Client: The target is a DUF7352 domain-containing protein from Actinomycetes, possibly just one domain of it: MGETRTIYRSAIPVDDGQHVLDLTGPIVHVATRSEDYVEVWHIHNPGEPADARTFRVYGTGHPDVEGVHVGTAVTPSGRLVWHLMELGGERRG

The starting minibinder is: DEEAREIVEYELNRLQALRGMTILSYRFWVYRKGIEGLIIVRVRAVDENGNYYRITIFIFLEKDSDDEDDPYYVFGVSVLIEPANN

Folding the sequences together gives this model.
């Protein structure tokens, strides 16, 4: 009571790595304006402890996709589509 | 680059606090282009159980205008954690 929820932006590099973001709330949008990273918008809850959440970006047709789908971003040219997956996210809320 | 160093030190402290890691060494690089910036930090670390890690911290920066005097601010941080051979 007294904290203000806001929407913050963060980013995840487009590479083959598993990237951790420390988030206090859910991701509400995924988009990209870049070839090098995807952007995520998330609800920030300033009174909540951060939860370490792991993500990986996959291209369409990439084999062995793992995790729970978070969102999909189309590059401005429309030629590349990136899919953001949360790893270790088998839990459903 | 004193501003970048302060940002990196803050994020290293957050890494230690959130993950129970001891930082053994680190290096960072700063890339700026217009209103956008990126700091990449490469870290060697060890956890409480003696496991070693190679960690890359991506610190995404932005500023409100192209004014040289406007400071960059951090809008996002993502961390790549890999086991290290030991």
């Amino acid at each position: 009571m007294g904290e203000t929820r806001t929407i913050y932006r963060s980013a995840i590099p487009v590479d083959d790595g598993q990237h951790v973001l420390d988030l206090t709330g859910p991701i509400v949008h995924v988009a990209t304006r870049s070839e090098d990273y995807v952007e995520v918008w998330h609800i920030h809850n300033p009174g909540e402890p951060a939860d370490a959440r792991t993500f990986r970006v996959y291209g369409t047709g990439h084999p062995d996709v793992e995790g729970v789908h978070v969102g999909t971003a189309v590059t401005p040219s429309g030629r590349l589509v990136w899919h953001l997956m949360e790893l270790g996210g088998e839990r459903r809320g | 680059d004193e501003e970048a160093r302060e940002i990196v030190e803050y994020e290293l402290n957050r890494l230690q606090a959130l993950r129970g890691m001891t930082i053994l060494s680190y290096r960072f690089w700063v890339y700026r282009k217009g209103i956008e910036g990126l700091i990449i930090v490469r870290v060697r670390a060890v956890d409480e159980n003696g496991n070693y890690y190679r960690i890359t911290i991506f610190i995404f920066l932005e500023k409100d205008s192209d004014d040289e005097d406007d400071p960059y601010y951090v809008f996002g941080v993502s961390v790549l954690i890999e086991p290290a051979n030991n």

Consultant: Every structure and every effect on binding discussed here is computed, not measured.

Client: Is the binder's F58Y mutant likely to gain or lose affinity?

Consultant: Likely to gain, so it becomes the incumbent. On the binder's third strand, Tyr58 lies against the target's Pro13 and His19, just as Phe58 does. The hydroxyl finds no new partner, and binder Leu80 loses contact with His19, so the contacts don't explain the gain.

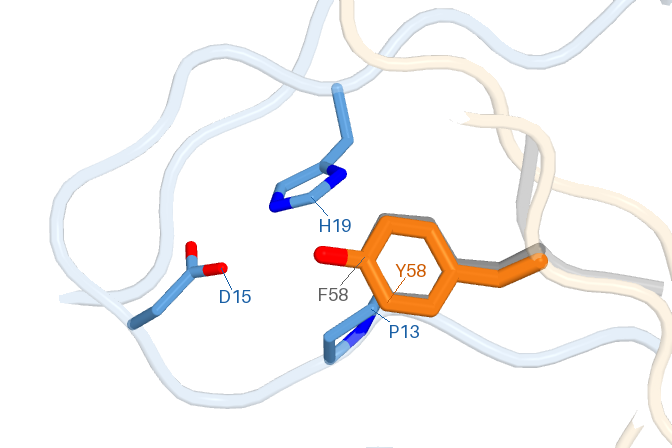
F58Y beside target Pro13, Asp15 and His19, with the old side chain gray, the new one orange and target residues blue. Only one of the repeated predictions is pictured each time, with dashes for its possible hydrogen bonds; the text goes by what most predictions agree on, which may be fewer bonds.

Client: With R19A, does the binder become less sticky?

Consultant: Yes, far less sticky in the prediction. The binder's loop residue Arg19 forms a salt bridge with target Asp22. Alanine cannot, and the mutant has no reliable docked position. This version of the loop seems to depend on that charge pairing.

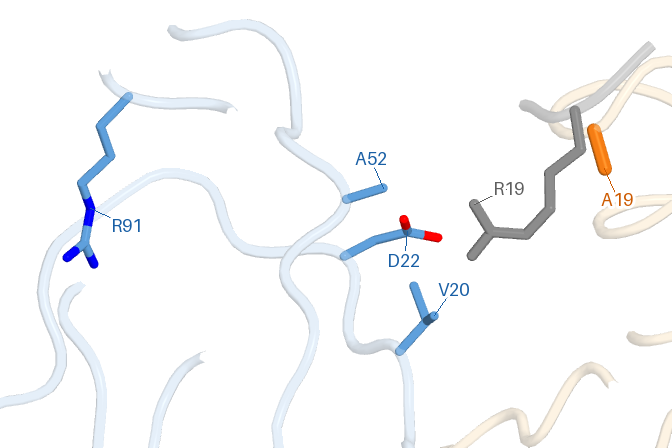
R19A with target Val20, Asp22, Ala52 and Arg91.

Client: What are L18D and D47N together likely to do to binding?

Consultant: Likely diminish it greatly. Binder Leu18 rests against target Asp22, and Asp18 puts a negative charge beside that carboxylate. Position 47, on the binder's second strand, has no lasting target contact either way. Repulsion is the plausible cause, though the swaps aren't separated.

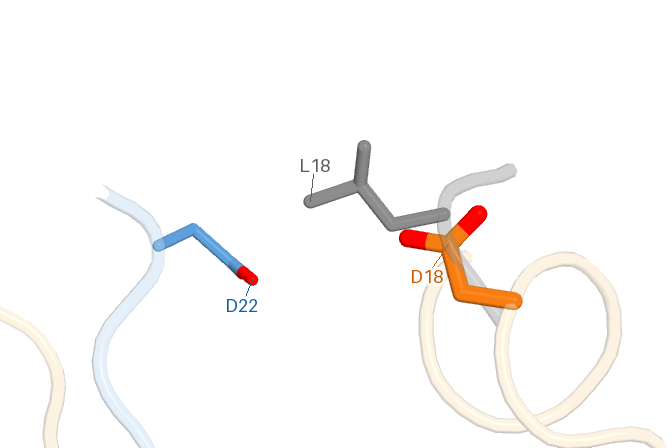
L18D beside target Asp22.

Client: Tell me if S78L compromises binding.

Consultant: Yes, predicted binding is badly compromised. Ser78, on the binder's fourth strand, nestles against target Leu21. With leucine, no trustworthy complex emerges, perhaps because there is too little room for a bulky, branched side chain.

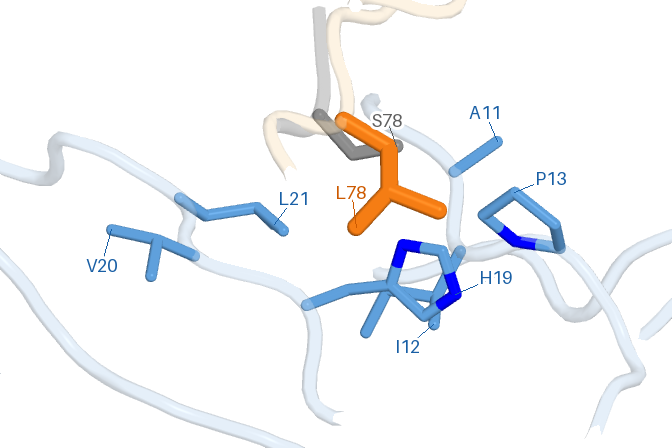
S78L laid onto the earlier design's pose, near target Ala11, Ile12, Pro13, His19, Val20 and Leu21.

Client: Assess whether E62L gains or loses affinity.

Consultant: It likely loses a great deal. Glu62, on the binder's third strand, pairs with the positive charge of target Arg9. Leucine offers only hydrocarbon, and the binder's placement becomes uncertain, suggesting that this salt bridge is an anchor.

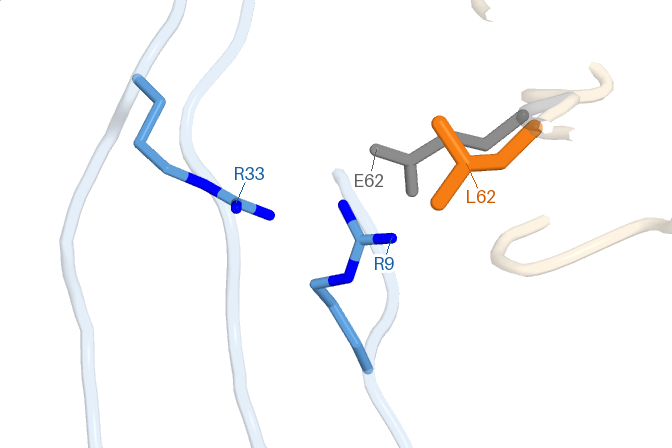
E62L laid onto the earlier design's pose, with target Arg9 and Arg33.

Client: Do L15S and Q16V together make the binder less sticky?

Consultant: No, it is predicted to become stickier, and this mutant is the new incumbent. Neither Leu15 nor Gln16 in the binder's loop holds a steady target contact. After the swaps, Ser15 grazes target Asp22, while Val16 makes a backbone hydrogen bond to it and sits against Asp22, Ala50 and Ala52. Binder Ala17 meets target Val20 and also bonds to Asp22 through its backbone, and binder Ser78 gains a hydrogen bond to target His19.

Meanwhile, the binder's Arg14 and Arg19 give up their salt bridges to Asp22, and Leu18 leaves it too. The loop apparently trades charge pairing for backbone bonds and nonpolar contact, though neither swap can take sole credit.

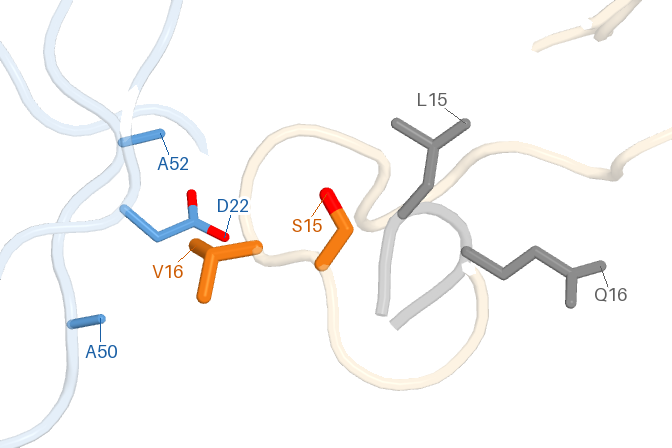
Q16V and L15S near target Asp22, Ala50 and Ala52, with the old binder laid onto the new pose.

Client: What's F60V likely to do to binding?

Consultant: Likely diminish it sharply. The ring of Phe60, on the binder's third strand, covers the target's Ala11, Pro13 and Tyr37. Valine is hydrophobic too, but probably too short to span that patch, and no dependable binding arrangement is found.

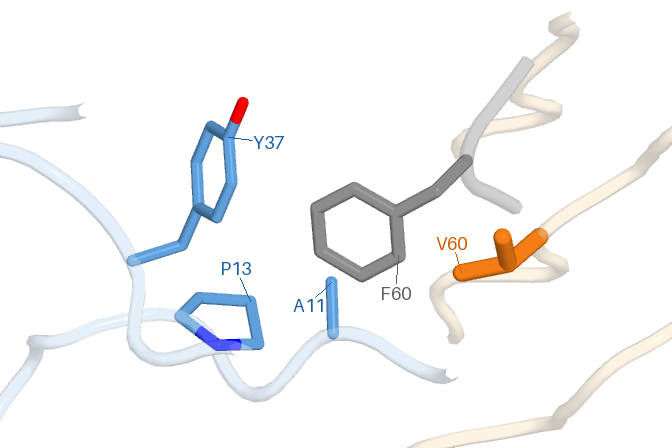
F60V with target Ala11, Pro13 and Tyr37.

Client: Does combining S15N with L80N compromise binding?

Consultant: Yes, severely, by the prediction. Binder Asn15 hydrogen-bonds to target Asp22. On the fourth strand, Asn80 bonds to the backbone of target Gln18, replacing leucine's contact with Gly17, Gln18 and His19. But binder Ala17 loses its bond to Asp22, and Ser78 switches from target His19 to the backbone of Ala11. The new bonds may not repay those displaced, and either swap could be responsible.

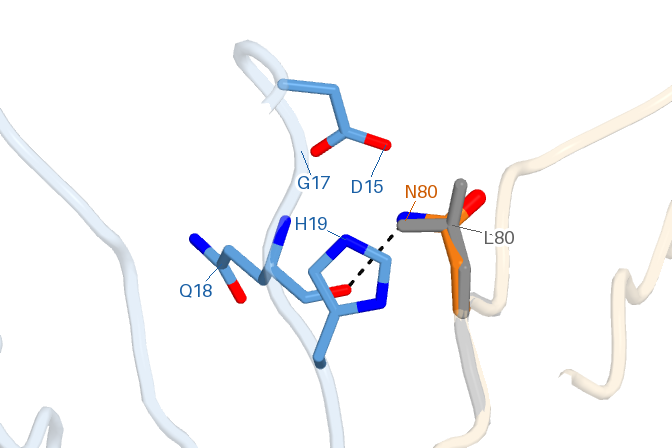
L80N with target Asp15, Gly17, Gln18 and His19.

Client: Is the V77F, L80R mutant likely to gain or lose affinity?

Consultant: Likely to lose heavily. Binder Arg80 gains a salt bridge with target Asp15 and still touches Gly17 and His19, though not Gln18. Phe77, on the same strand, only brushes target Ser10, Val20 and Leu21, as valine does, plus Asp22. Binder Ser78 exchanges its His19 hydrogen bond for contact with target Leu21. The larger side chains may unsettle the strand, but the blame can't be divided.

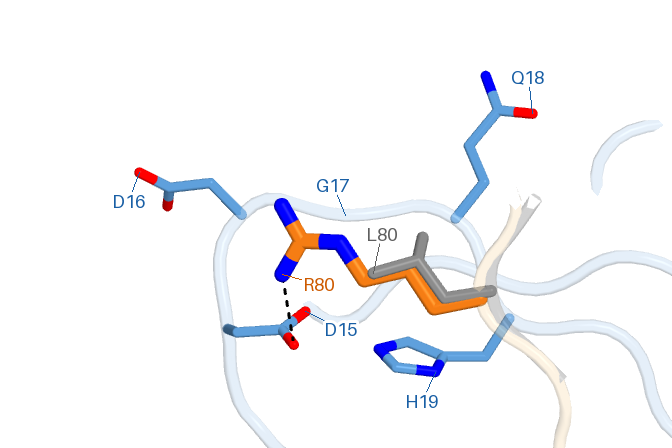
L80R with target Asp15, Asp16, Gly17, Gln18 and His19.

Client: With Y58R, does the binder become less sticky?

Consultant: No, it is modelled as about equally sticky, and the incumbent stays. Binder Arg58 keeps contact with target Pro13 but not His19, and binder Ser78 also loses its bond to His19. Arginine's long stem may stand in for the ring against proline, and those His19 contacts look dispensable here.

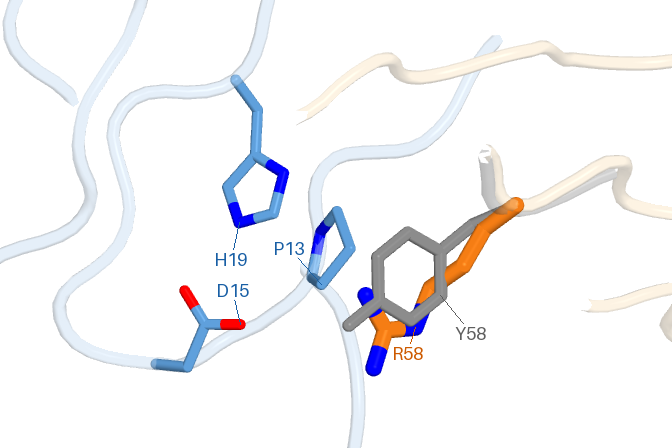
Y58R with target Pro13, Asp15 and His19.

Client: What are V16Q and L80Q together likely to do?

Consultant: Likely diminish binding. Binder Gln16 keeps the backbone bond to target Asp22 and contact with Ala50, but loses Ala52. Binder Gln80 retains His19 while losing Gly17 and Gln18. Both swaps replace a nonpolar side chain with a polar one that covers less of the target, so either may contribute.

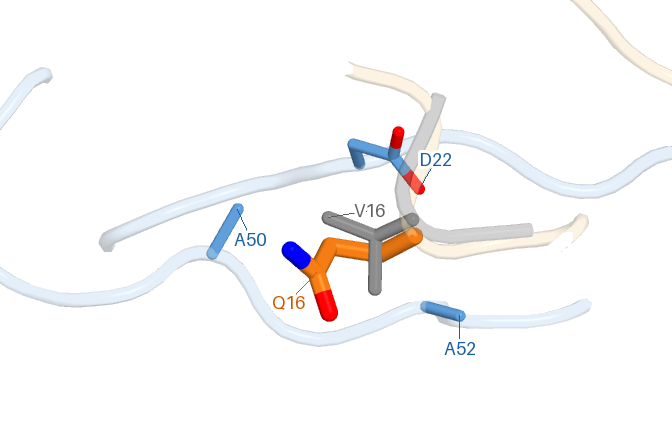
V16Q with target Asp22, Ala50 and Ala52.

Client: Tell me if S78E compromises binding.

Consultant: Yes, it is expected to do serious harm. In the incumbent, Ser78 hydrogen-bonds to target His19. Glutamate could in principle bond to histidine too, yet the mutant finds no convincing position on the target. Since leucine also fares badly here, limited space is a likely common cause.

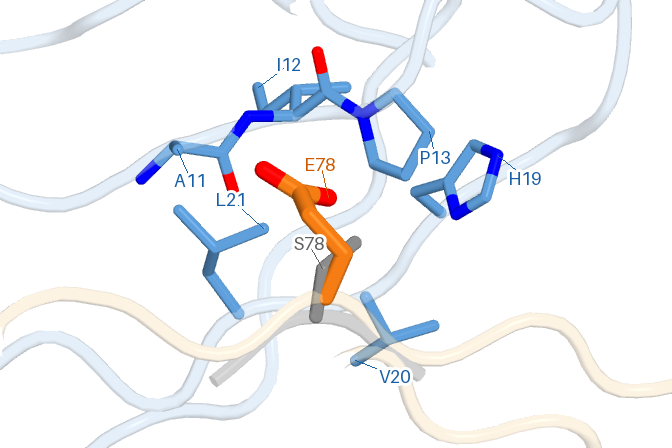
S78E laid onto the earlier design's pose, near target Ala11, Ile12, Pro13, His19, Val20 and Leu21.

Client: Assess whether L80A gains or loses affinity.

Consultant: Likely neither; affinity probably holds, and the incumbent is unchanged. Binder Ala80 only skims target Gln18 and His19, where leucine lies against both and Gly17. Leucine's bulk therefore seems unnecessary. The earlier losses involving this position may come from adding polar groups or from the accompanying swaps.

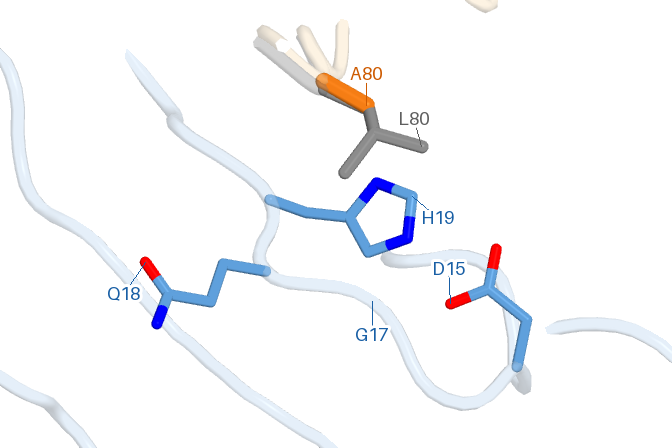
L80A with target Asp15, Gly17, Gln18 and His19.

Client: Does V77N make the binder less sticky?

Consultant: Yes, much less sticky in the model. Valine and asparagine both make only glancing contact with target Ser10, Val20 and Leu21, and binder Ser78 adds contact with His19, so the contacts don't account for the drop. Valine generally suits strands better than asparagine and may help hold this one in shape.

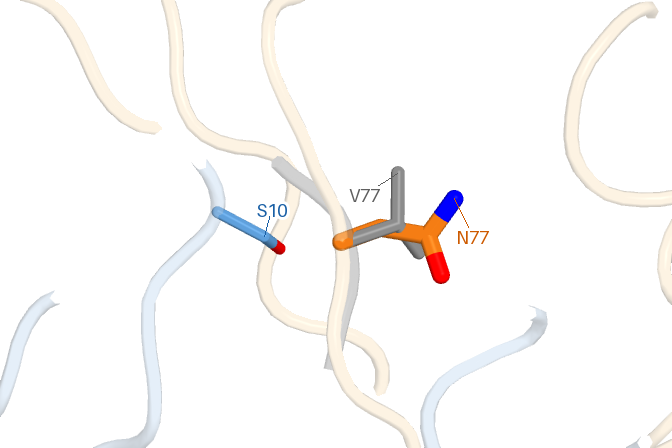
V77N near target Ser10.

Client: What's F75Y likely to do to binding?

Consultant: Likely next to nothing, so the incumbent stays. Either ring, on the binder's fourth strand, lies against target Arg9 and Ser10. Tyrosine adds a hydrogen bond to Arg9, which may merely replace bonds that the two groups would make with water.

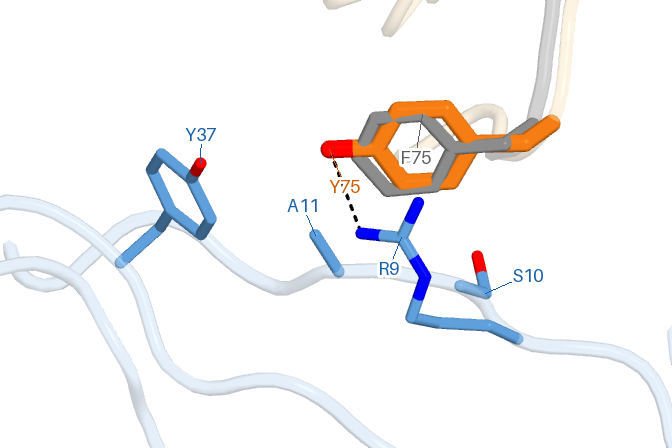
F75Y with target Arg9, Ser10, Ala11 and Tyr37.

Client: Does combining Y58R with V79A compromise binding?

Consultant: Yes, predicted binding weakens. As with Y58R alone, binder Arg58 keeps target Pro13, while it and Ser78 lose their hold on His19. That swap is neutral by itself, which points to V79A, at least in this combination. Binder Ala79 preserves the backbone-to-backbone hydrogen bond with target Val20, so the cost may lie in alanine's weaker preference for strands.

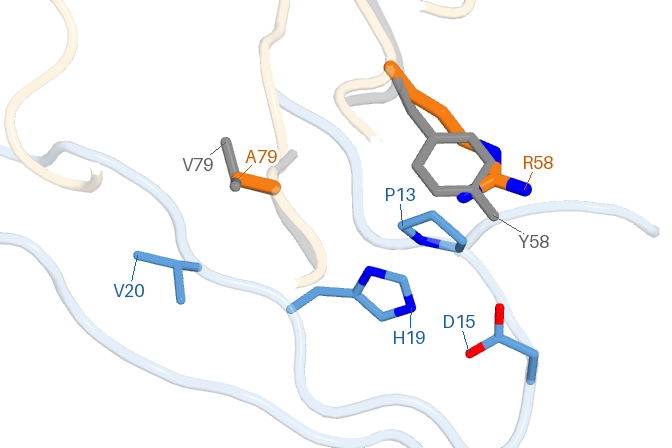
Y58R and V79A with target Pro13, Asp15, His19 and Val20.

Client: Which design comes out best overall?

Consultant: The one carrying F58Y, L15S and Q16V. It is predicted to bind far better than the start, with a confidently modelled interface. Its sequence is: DEEAREIVEYELNRSVALRGMTILSYRFWVYRKGIEGLIIVRVRAVDENGNYYRITIYIFLEKDSDDEDDPYYVFGVSVLIEPANN

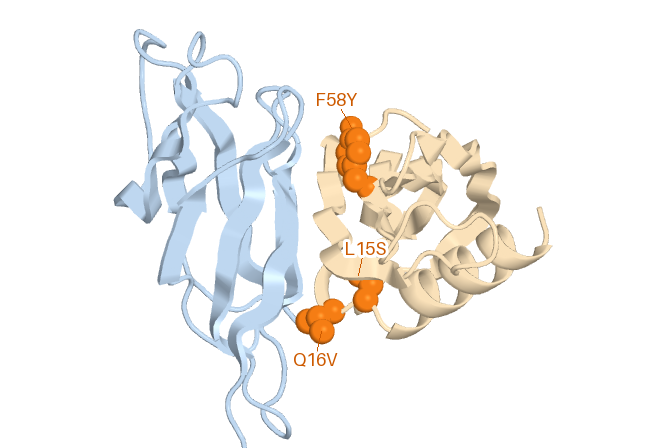
The final complex, with the target pale blue, the binder pale orange and side chains that differ from the start as orange spheres.

Client: So what does this target want from a binder?

Consultant: The predictions favor a large aromatic at binder position 60 over target Ala11, Pro13 and Tyr37, and an acidic residue at 62 facing Arg9. Position 58, against target Pro13, does better with tyrosine than phenylalanine and also accepts arginine. Position 75, beside target Arg9 and Ser10, takes phenylalanine or tyrosine.

Along the binder's fourth strand, they favor a small serine at 78 and valines at 77 and 79, with the backbone of 79 bonded to target Val20. Leucine or alanine serves at 80. In the loop, they favor Ser15 with Val16, which brings nonpolar contact to target Ala50 and Ala52 and lets the backbone at 16 and 17 bond to Asp22.

They disfavor shrinking Phe60, enlarging Ser78, putting asparagine at 77 and removing the partner of target Arg9. Be wary of negative charge near target Asp22, of leaving it without a partner, and of polar residues at binder position 80, although those appear only in paired swaps. An added hydrogen bond or salt bridge is no assurance of better predicted binding.